Nanobody design against the putative acyl-CoA thioester hydrolase YkhA

The target is YkhA, a putative acyl-CoA thioester hydrolase from Bacillales, or possibly one domain of it. The site combines strands bearing hydrophobic and charged side chains with a highly charged helical stretch.

Target sequence: MLAYIDEIAAITAMKHAKGLVVTASIDSVDFLSAAHVGDILEIESIVSSTGRSSMEVYVRVVSRNIETGEEKLTTESFVTMVAVNEEGKPVPVPAIYPETDEEKRLFETGPARREHRKQKRALPH

Starting nanobody: QVQLVESGGGLVQSGDSLRLSCTASGRSISTYSMGWYRQAPGKRRELVADIMALGMAFYADSVKGRFTISRDNTKDTVYLQMNSLKPEDTAVYYCNALNPREDKDYWGKGTQVTVSS

The two are predicted to dock like this:
Amino acid sequence: MLAYIDEIAAITAMKHAKGLVVTASIDSVDFLSAAHVGDILEIESIVSSTGRSSMEVYVRVVSRNIETGEEKLTTESFVTMVAVNEEGKPVPVPAIYPETDEEKRLFETGPARREHRKQKRALPH
Amino acid sequence: QVQLVESGGGLVQSGDSLRLSCTASGRSISTYSMGWYRQAPGKRRELVADIMALGMAFYADSVKGRFTISRDNTKDTVYLQMNSLKPEDTAVYYCNALNPREDKDYWGKGTQVTVSS
Repeated sequence: MLAYIDEIAAITAMKHAKGLVVTASIDSVDFLSAAHVGDILEIESIVSSTGRSSMEVYVRVVSRNIETGEEKLTTESFVTMVAVNEEGKPVPVPAIYPETDEEKRLFETGPARREHRKQKRALPH
Repeated sequence: QVQLVESGGGLVQSGDSLRLSCTASGRSISTYSMGWYRQAPGKRRELVADIMALGMAFYADSVKGRFTISRDNTKDTVYLQMNSLKPEDTAVYYCNALNPREDKDYWGKGTQVTVSS
């Protein structure tokens, strides 16, 4: 699941940056007990915030029972990607322009998520 | 349709604690992102705390370490534990819910929190 999330986030980030990216971090919560063999997995991703060369990608995974139509959220993840040139140096990324209510909320809450990541990195355990 | 009802506001002294509750009715909120916002007189509405459907929580710098957001999906309820309250925390506190699948958010009517010196 994490390898799949990383791959989807990289594709999304590459499309936004129109170039190479590397994964800087993954923050993820799984509820795997909601998924059953035979369910359809729906994976949705969106660039939720940007820095100068960084992109945060929000990934959501929903399982859906084909027979009942019941949906269960199985994974939420924030993946931080950095755009790089062929020498591995960071390069600028385009801004995002949120339009939907989800995009606006993800954008507004981005600074709080960035601060959380900084504190997590500063507390070695 | 989702209806959100906040409770637990009031008048308290600086240094006191309050616990706000937001209860949803109409539909289950288990897949919703939930949040608390506040608006003081003459200021823009601002984020206080956000909790994702699976429990990741994030806070504004001004409340970090003092406030804790939590959710109980079995009761369709979100809580905000507010400790070490300051006069600057005086505001109307609003509950917000967003289901990305519907791309529609819902707001409560708000609850007043007043912190005196």

All structures and binding outcomes here are computational predictions, not experimental measurements. Numbering is sequential along each chain, not an antibody scheme. Mutations are always in the binder and are made on the incumbent, the best design so far.

1. The first design combines p.Gly35Ser, p.Leu54Val and p.Asp105Val. Binder Gly35 grazes target Arg105, binder Asp105 lies against target Asp101, and Leu54 in CDR2 nestles among target Val29, Phe31, Leu73, Thr75 and Glu76. The calculation disfavors the combination. Ser35 gains a hydrogen bond to target Arg105, but Val54 reaches only target Leu32 and Glu76 and loses a backbone hydrogen bond to the latter. Poorer strand packing probably outweighs any relief of charge repulsion.

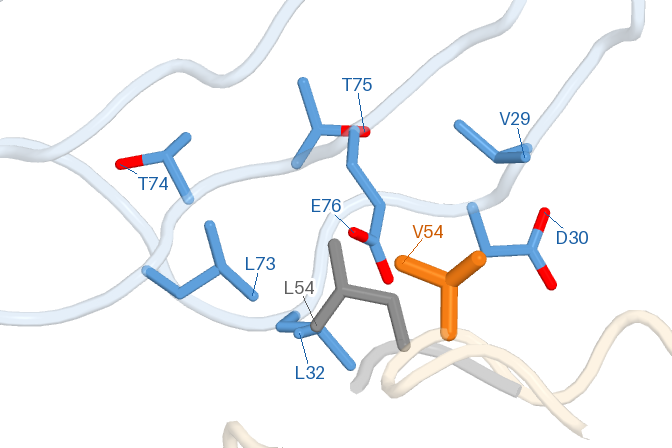
Mutation p.Leu54Val, old side chain gray and new orange, with target residues including Val29, Leu32 and Glu76 in blue. These views use one predicted model apiece and draw its polar contacts as dashes; the description keeps to bonds found in a majority of the models.

2. Next come p.Asp50Ile, p.Asn96Phe and p.Asp105Lys. Binder Asp50 and Asn96 hold target Arg105 by a salt bridge and a hydrogen bond respectively, while binder Asp105 adjoins target Asp101. By the model, this design is far less likely to bind. No reliable pose emerges, plausibly because hydrophobic groups replace the arginine's polar partners.

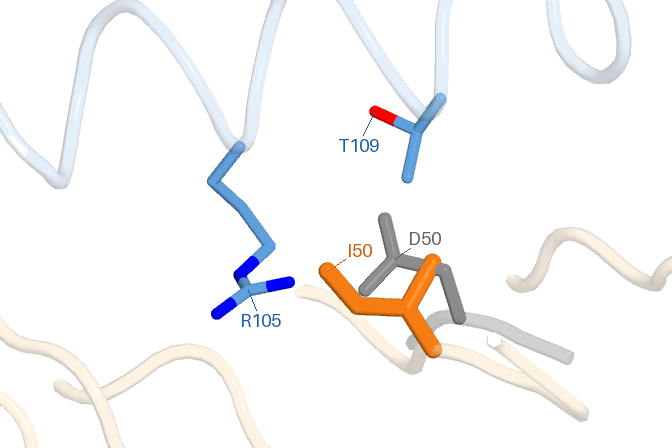
Mutation p.Asp50Ile beside target Arg105 and Thr109.

3. Mutations p.Ser33Leu and p.Arg101Tyr replace a serine that brushes target Arg105 and a CDR3 arginine salt-bridged to target Glu42, Glu44 and Glu71. The pair is strongly disfavored by the calculation. Its placement is uncertain, but losing the positive charge facing those acids is a likely cost, and leucine may add crowding.

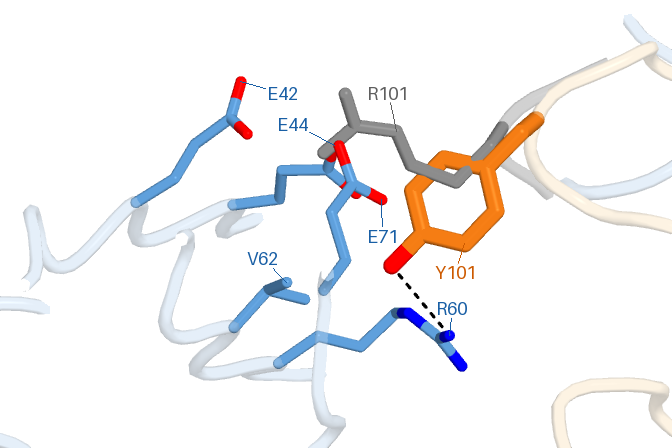
Mutation p.Arg101Tyr with target Glu42, Glu44 and Glu71.

4. This design carries p.Met56Glu and p.Pro100Ala. Binder Met56 rests on target Asp27, Val29, Glu76 and Phe78, and binder Pro100 on target Arg60 and Glu102. Binding is much less likely, by the model, which finds no dependable arrangement. The new glutamate may be repelled by its acidic neighbors, while alanine could loosen CDR3.

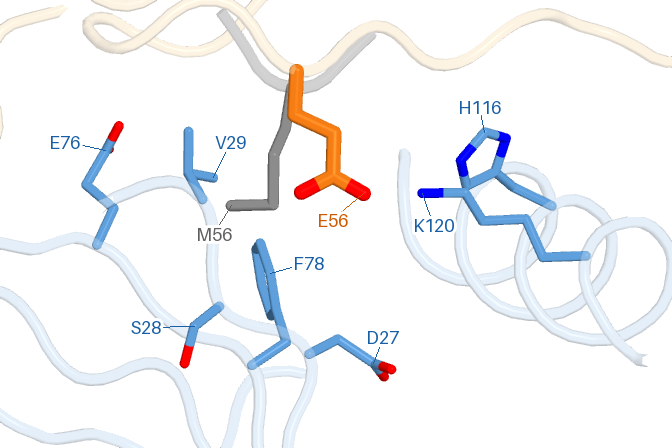
Mutation p.Met56Glu among target Asp27, Val29, Glu76 and Phe78.

5. Mutations p.Leu54Ile and p.Tyr59Pro alter the leucine on the target's strands and a tyrosine skimming target Ala112. The calculation heavily disfavors them and leaves the contacts unresolved. Isoleucine branches nearer the backbone and may fit poorly, or proline may distort the end of CDR2.

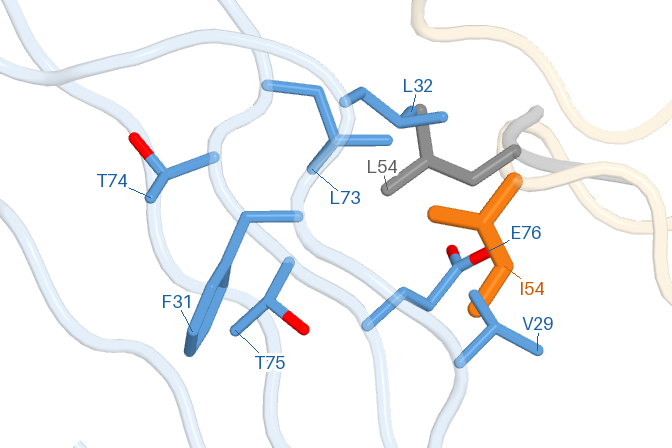
Mutation p.Leu54Ile near target Val29, Phe31 and Leu73.

6. Here p.Arg101Lys changes the arginine facing the target's glutamate cluster, and p.Lys104Tyr a residue in marginal contact with target Asp101. The result is less likely to bind, by the model. Lys101 bridges only to target Glu71, Tyr104 stays peripheral, and binder Pro100 leaves target Glu102. Lysine may span several acids less readily than arginine's broad guanidinium group.

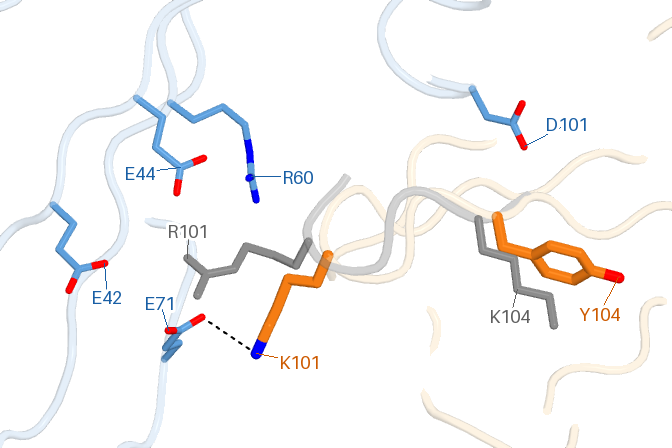
Mutations p.Arg101Lys and p.Lys104Tyr with target Glu42, Glu44, Glu71 and Asp101.

7. With p.Thr31Ala and p.Asn96Gln, the design replaces a threonine lacking steady target contact and the asparagine bonded to target Arg105. It is disfavored by the calculation. Ala31 likewise has no steady partner, and Gln96 keeps the hydrogen bond while adding packing, so the contacts do not explain the result.

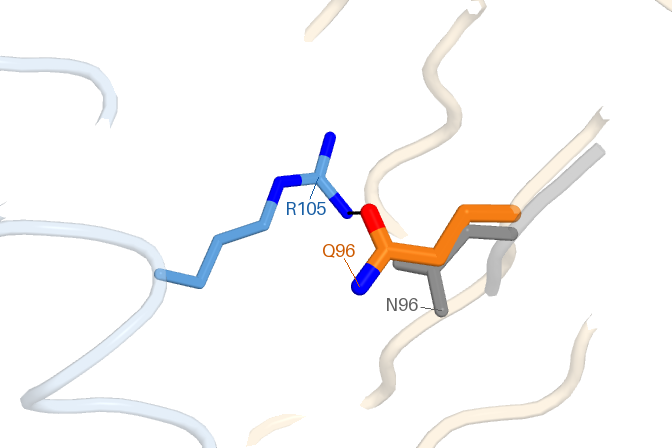
Mutation p.Asn96Gln beside target Arg105.

8. Mutations p.Ala53Gln, p.Leu54Arg and p.Asn96His come together. The backbones of binder Ala53 and Leu54 hydrogen-bond to target Glu76, and binder Asn96 engages target Arg105. The model rates binding far less likely and cannot settle on a pose. Forcing a charge into leucine's largely hydrophobic seat is one plausible cause.

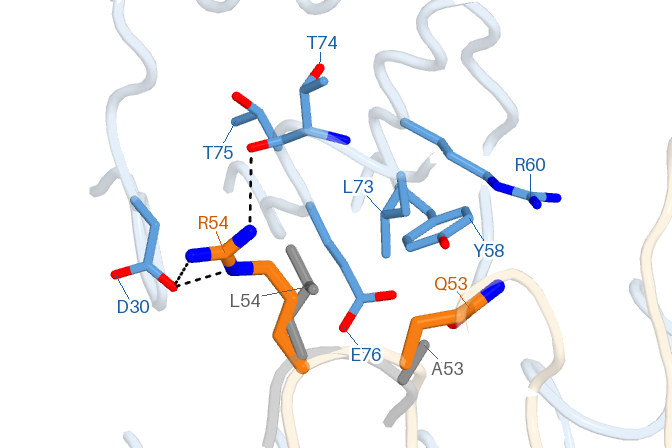
Mutations p.Leu54Arg and p.Ala53Gln near target Arg60, Leu73 and Glu76.

9. This design makes p.Asp50Leu, p.Met52Asn and p.Arg101Gln. Binder Met52 lies across target Tyr58, Glu76 and Phe78, while the other two residues pair with target Arg105 and the glutamate cluster. It is strongly disfavored by the calculation, with no trustworthy complex. Removing both charges and a hydrophobic contact probably strips away too much support.

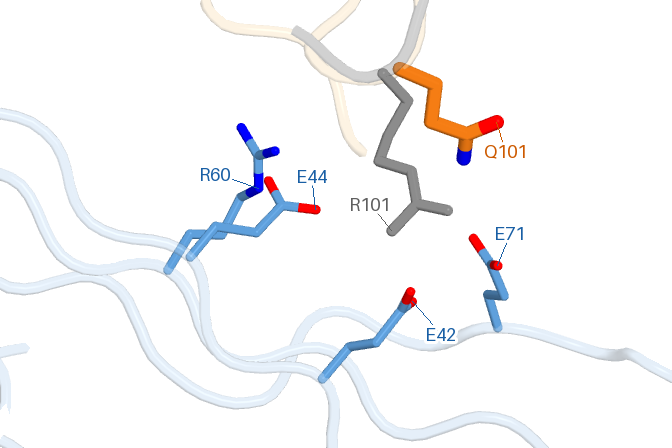
Mutation p.Arg101Gln, laid onto the incumbent's pose, with target Glu42, Glu44 and Glu71.

10. Mutations p.Ser33Gly and p.Leu54Asn replace the serine near target Arg105 and the leucine against target Val29, Phe31 and Leu73. By the model, the design is much less likely to bind. Its contacts cannot be assigned, but polar asparagine seems ill suited to this patch, and glycine may make CDR1 more flexible.

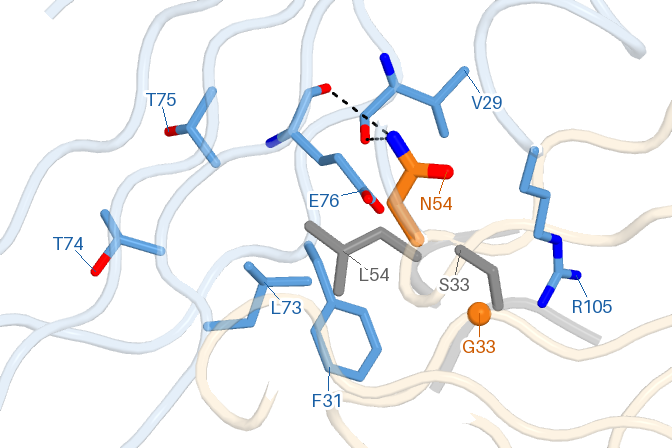
Mutations p.Leu54Asn and p.Ser33Gly with target Val29, Phe31, Leu73 and Arg105.

11. Next are p.Ala53Ile and p.Tyr59Lys. Binder Ala53 meets target Glu76 through its backbone, and binder Tyr59 just reaches target Ala112. The calculation favors this design, which becomes the incumbent. Ile53 keeps the backbone bond and adds packing against target Leu73, while Lys59 remains marginal. The added hydrophobic contact is a plausible reason, though neither mutation is tested alone.

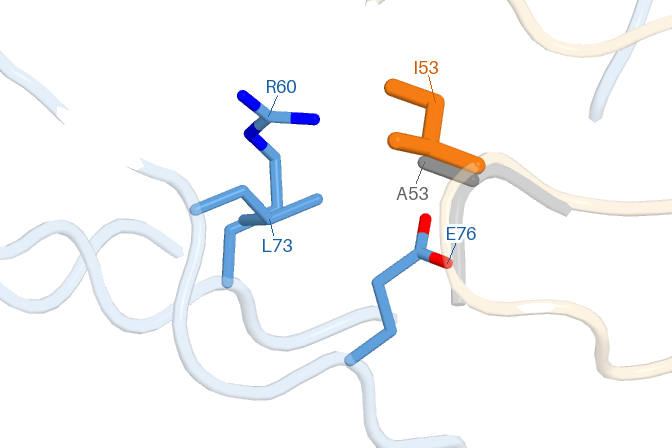
Mutation p.Ala53Ile with target Arg60, Leu73 and Glu76.

12. This design combines p.Tyr32Met, the reversion p.Lys59Tyr, and p.Asp105Ser. Binder Tyr32 has no steady contact, Lys59 grazes target Ala112, and Asp105 now forms a backbone hydrogen bond to target Asp101 despite their like charges. It is more likely to bind, by the model, and becomes the incumbent, retaining Ile53. Ser105 keeps the bond without the charge, and binder Asp103 gains packing on target Asp101, although binder Pro100 leaves target Arg60. Met32 and Tyr59 add no contacts. Reduced repulsion may explain the gain, but the mutations' effects cannot be separated.

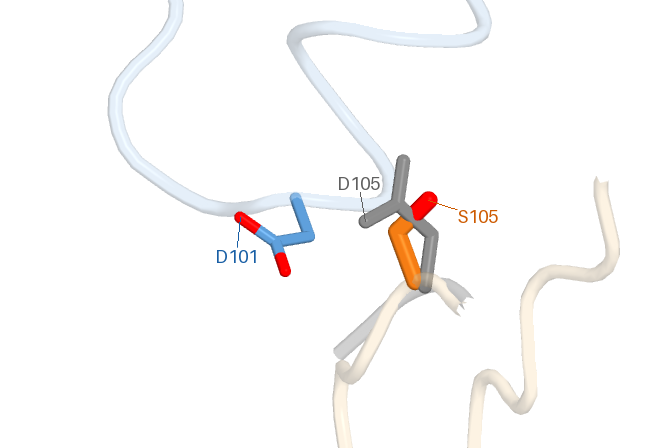
Mutation p.Asp105Ser beside target Asp101.

13. Mutations p.Leu98Ile and p.Asp103Thr both fall in CDR3. Leu98 contacts target Asp101, Glu102 and Arg105, while Asp103 hydrogen-bonds to the backbone of target Asp101 and Glu102. The calculation disfavors the pair. Ile98 loses target Asp101, Thr103 loses the bond to target Glu102, and binder Met34 loses its backbone bond to target Arg105. Packing gained elsewhere apparently fails to compensate.

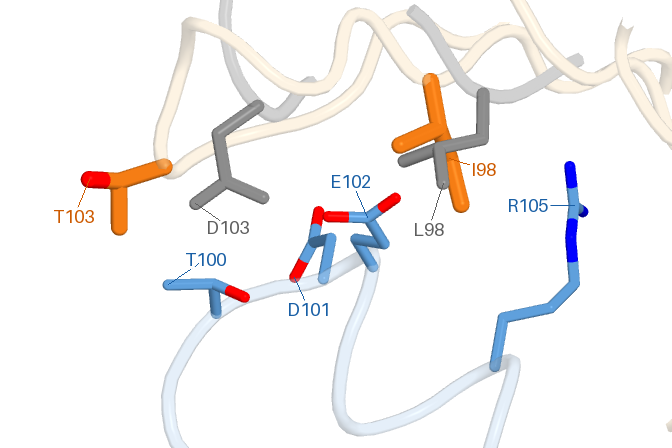
Mutations p.Leu98Ile and p.Asp103Thr with target Thr100, Asp101, Glu102 and Arg105.

14. Here p.Asp103Tyr replaces the aspartate bonded to the start of the target helix, and p.Lys104Arg the lysine brushing target Asp101. Binding becomes far less likely, by the model. Tyr103 retains only packing on target Thr100, and Arg104 stays peripheral. Aspartate probably caps the helix's exposed backbone amides, a role for which tyrosine has neither the shape nor the charge.

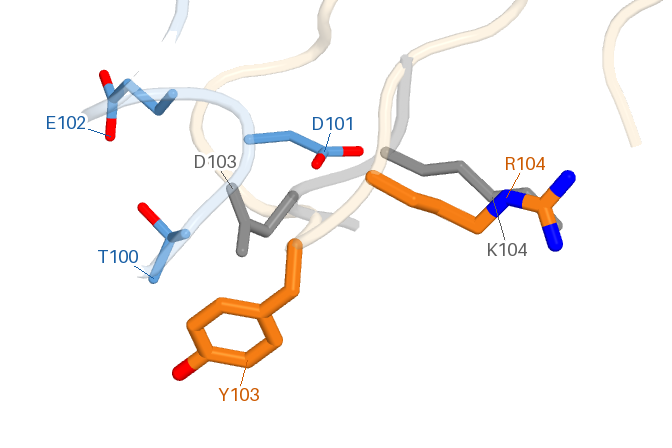
Mutations p.Asp103Tyr and p.Lys104Arg with target Thr100, Asp101 and Glu102.

15. Mutations p.Tyr59Trp, p.Asn96Tyr and p.Asp103Gln alter residues that respectively skim target Ala112, bond to target Arg105 and meet the helix start. The design is disfavored by the calculation. Trp59 reaches target His116 and Gln103 hydrogen-bonds to target Thr100 and Glu102, but Tyr96 merely leans on the arginine. Lost hydrogen bonds to target Arg105 and the backbone of target Asp101, along with thinner CDR2 packing, may outweigh the additions.

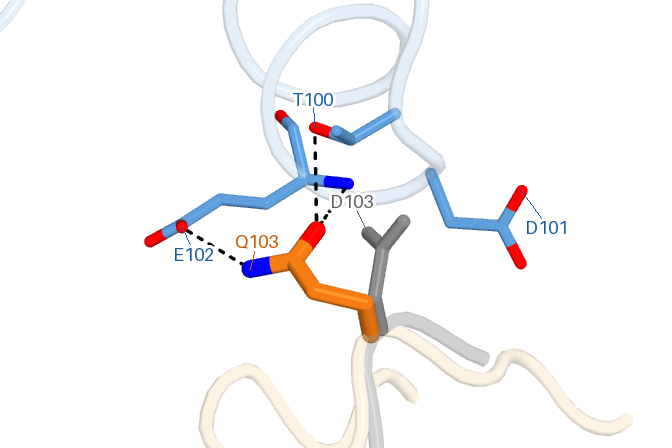
Mutation p.Asp103Gln with target Thr100, Asp101 and Glu102.

16. This design pairs p.Asp50Glu with p.Ile53Leu. Binder Asp50 contacts target Arg105 and Thr109, and binder Ile53 target Leu73 and Glu76. The model finds it less likely to bind. Both replacements keep those partners, and Glu50 even adds a salt bridge to target Arg113 and a hydrogen bond to target Thr109. The contacts leave the outcome unexplained.

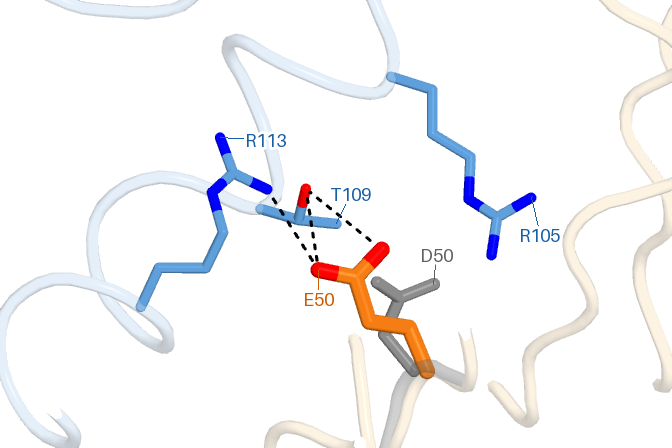
Mutation p.Asp50Glu with target Arg105, Thr109 and Arg113.

The best overall is design 12, which differs from the start by p.Tyr32Met, p.Ala53Ile and p.Asp105Ser. By the model, it is far more likely to bind than the starting nanobody, and its interface is predicted with confidence.

Final nanobody: QVQLVESGGGLVQSGDSLRLSCTASGRSISTMSMGWYRQAPGKRRELVADIMILGMAFYADSVKGRFTISRDNTKDTVYLQMNSLKPEDTAVYYCNALNPREDKSYWGKGTQVTVSS

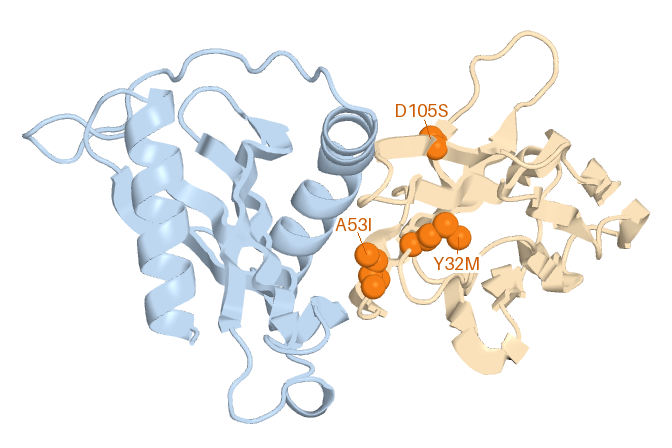
The whole final complex, target pale blue and binder pale orange, with side chains that differ from the start as orange spheres.

Against this target, the predictions favor a hydrophobic CDR2: Met52, Ile53, Leu54 and Met56 cover the strands, and Phe58 reaches from target Phe78 to the helix. They favor binder Asp50 and Asn96 as short polar partners for target Arg105, with Leu98 packed alongside. Further along CDR3, they prefer Arg101 facing target Glu71, Asp103 at the helix start and, more tentatively, neutral Ser105 beside target Asp101.

Since mutations always come in groups, the warnings are inferences. The calculations argue against replacing binder Leu54, even conservatively, against polar residues at binder positions 52 and 56, and against removing the charges at binder positions 50, 101 and 103. Longer side chains at binder positions 50 and 96 can add contacts without improving predicted binding.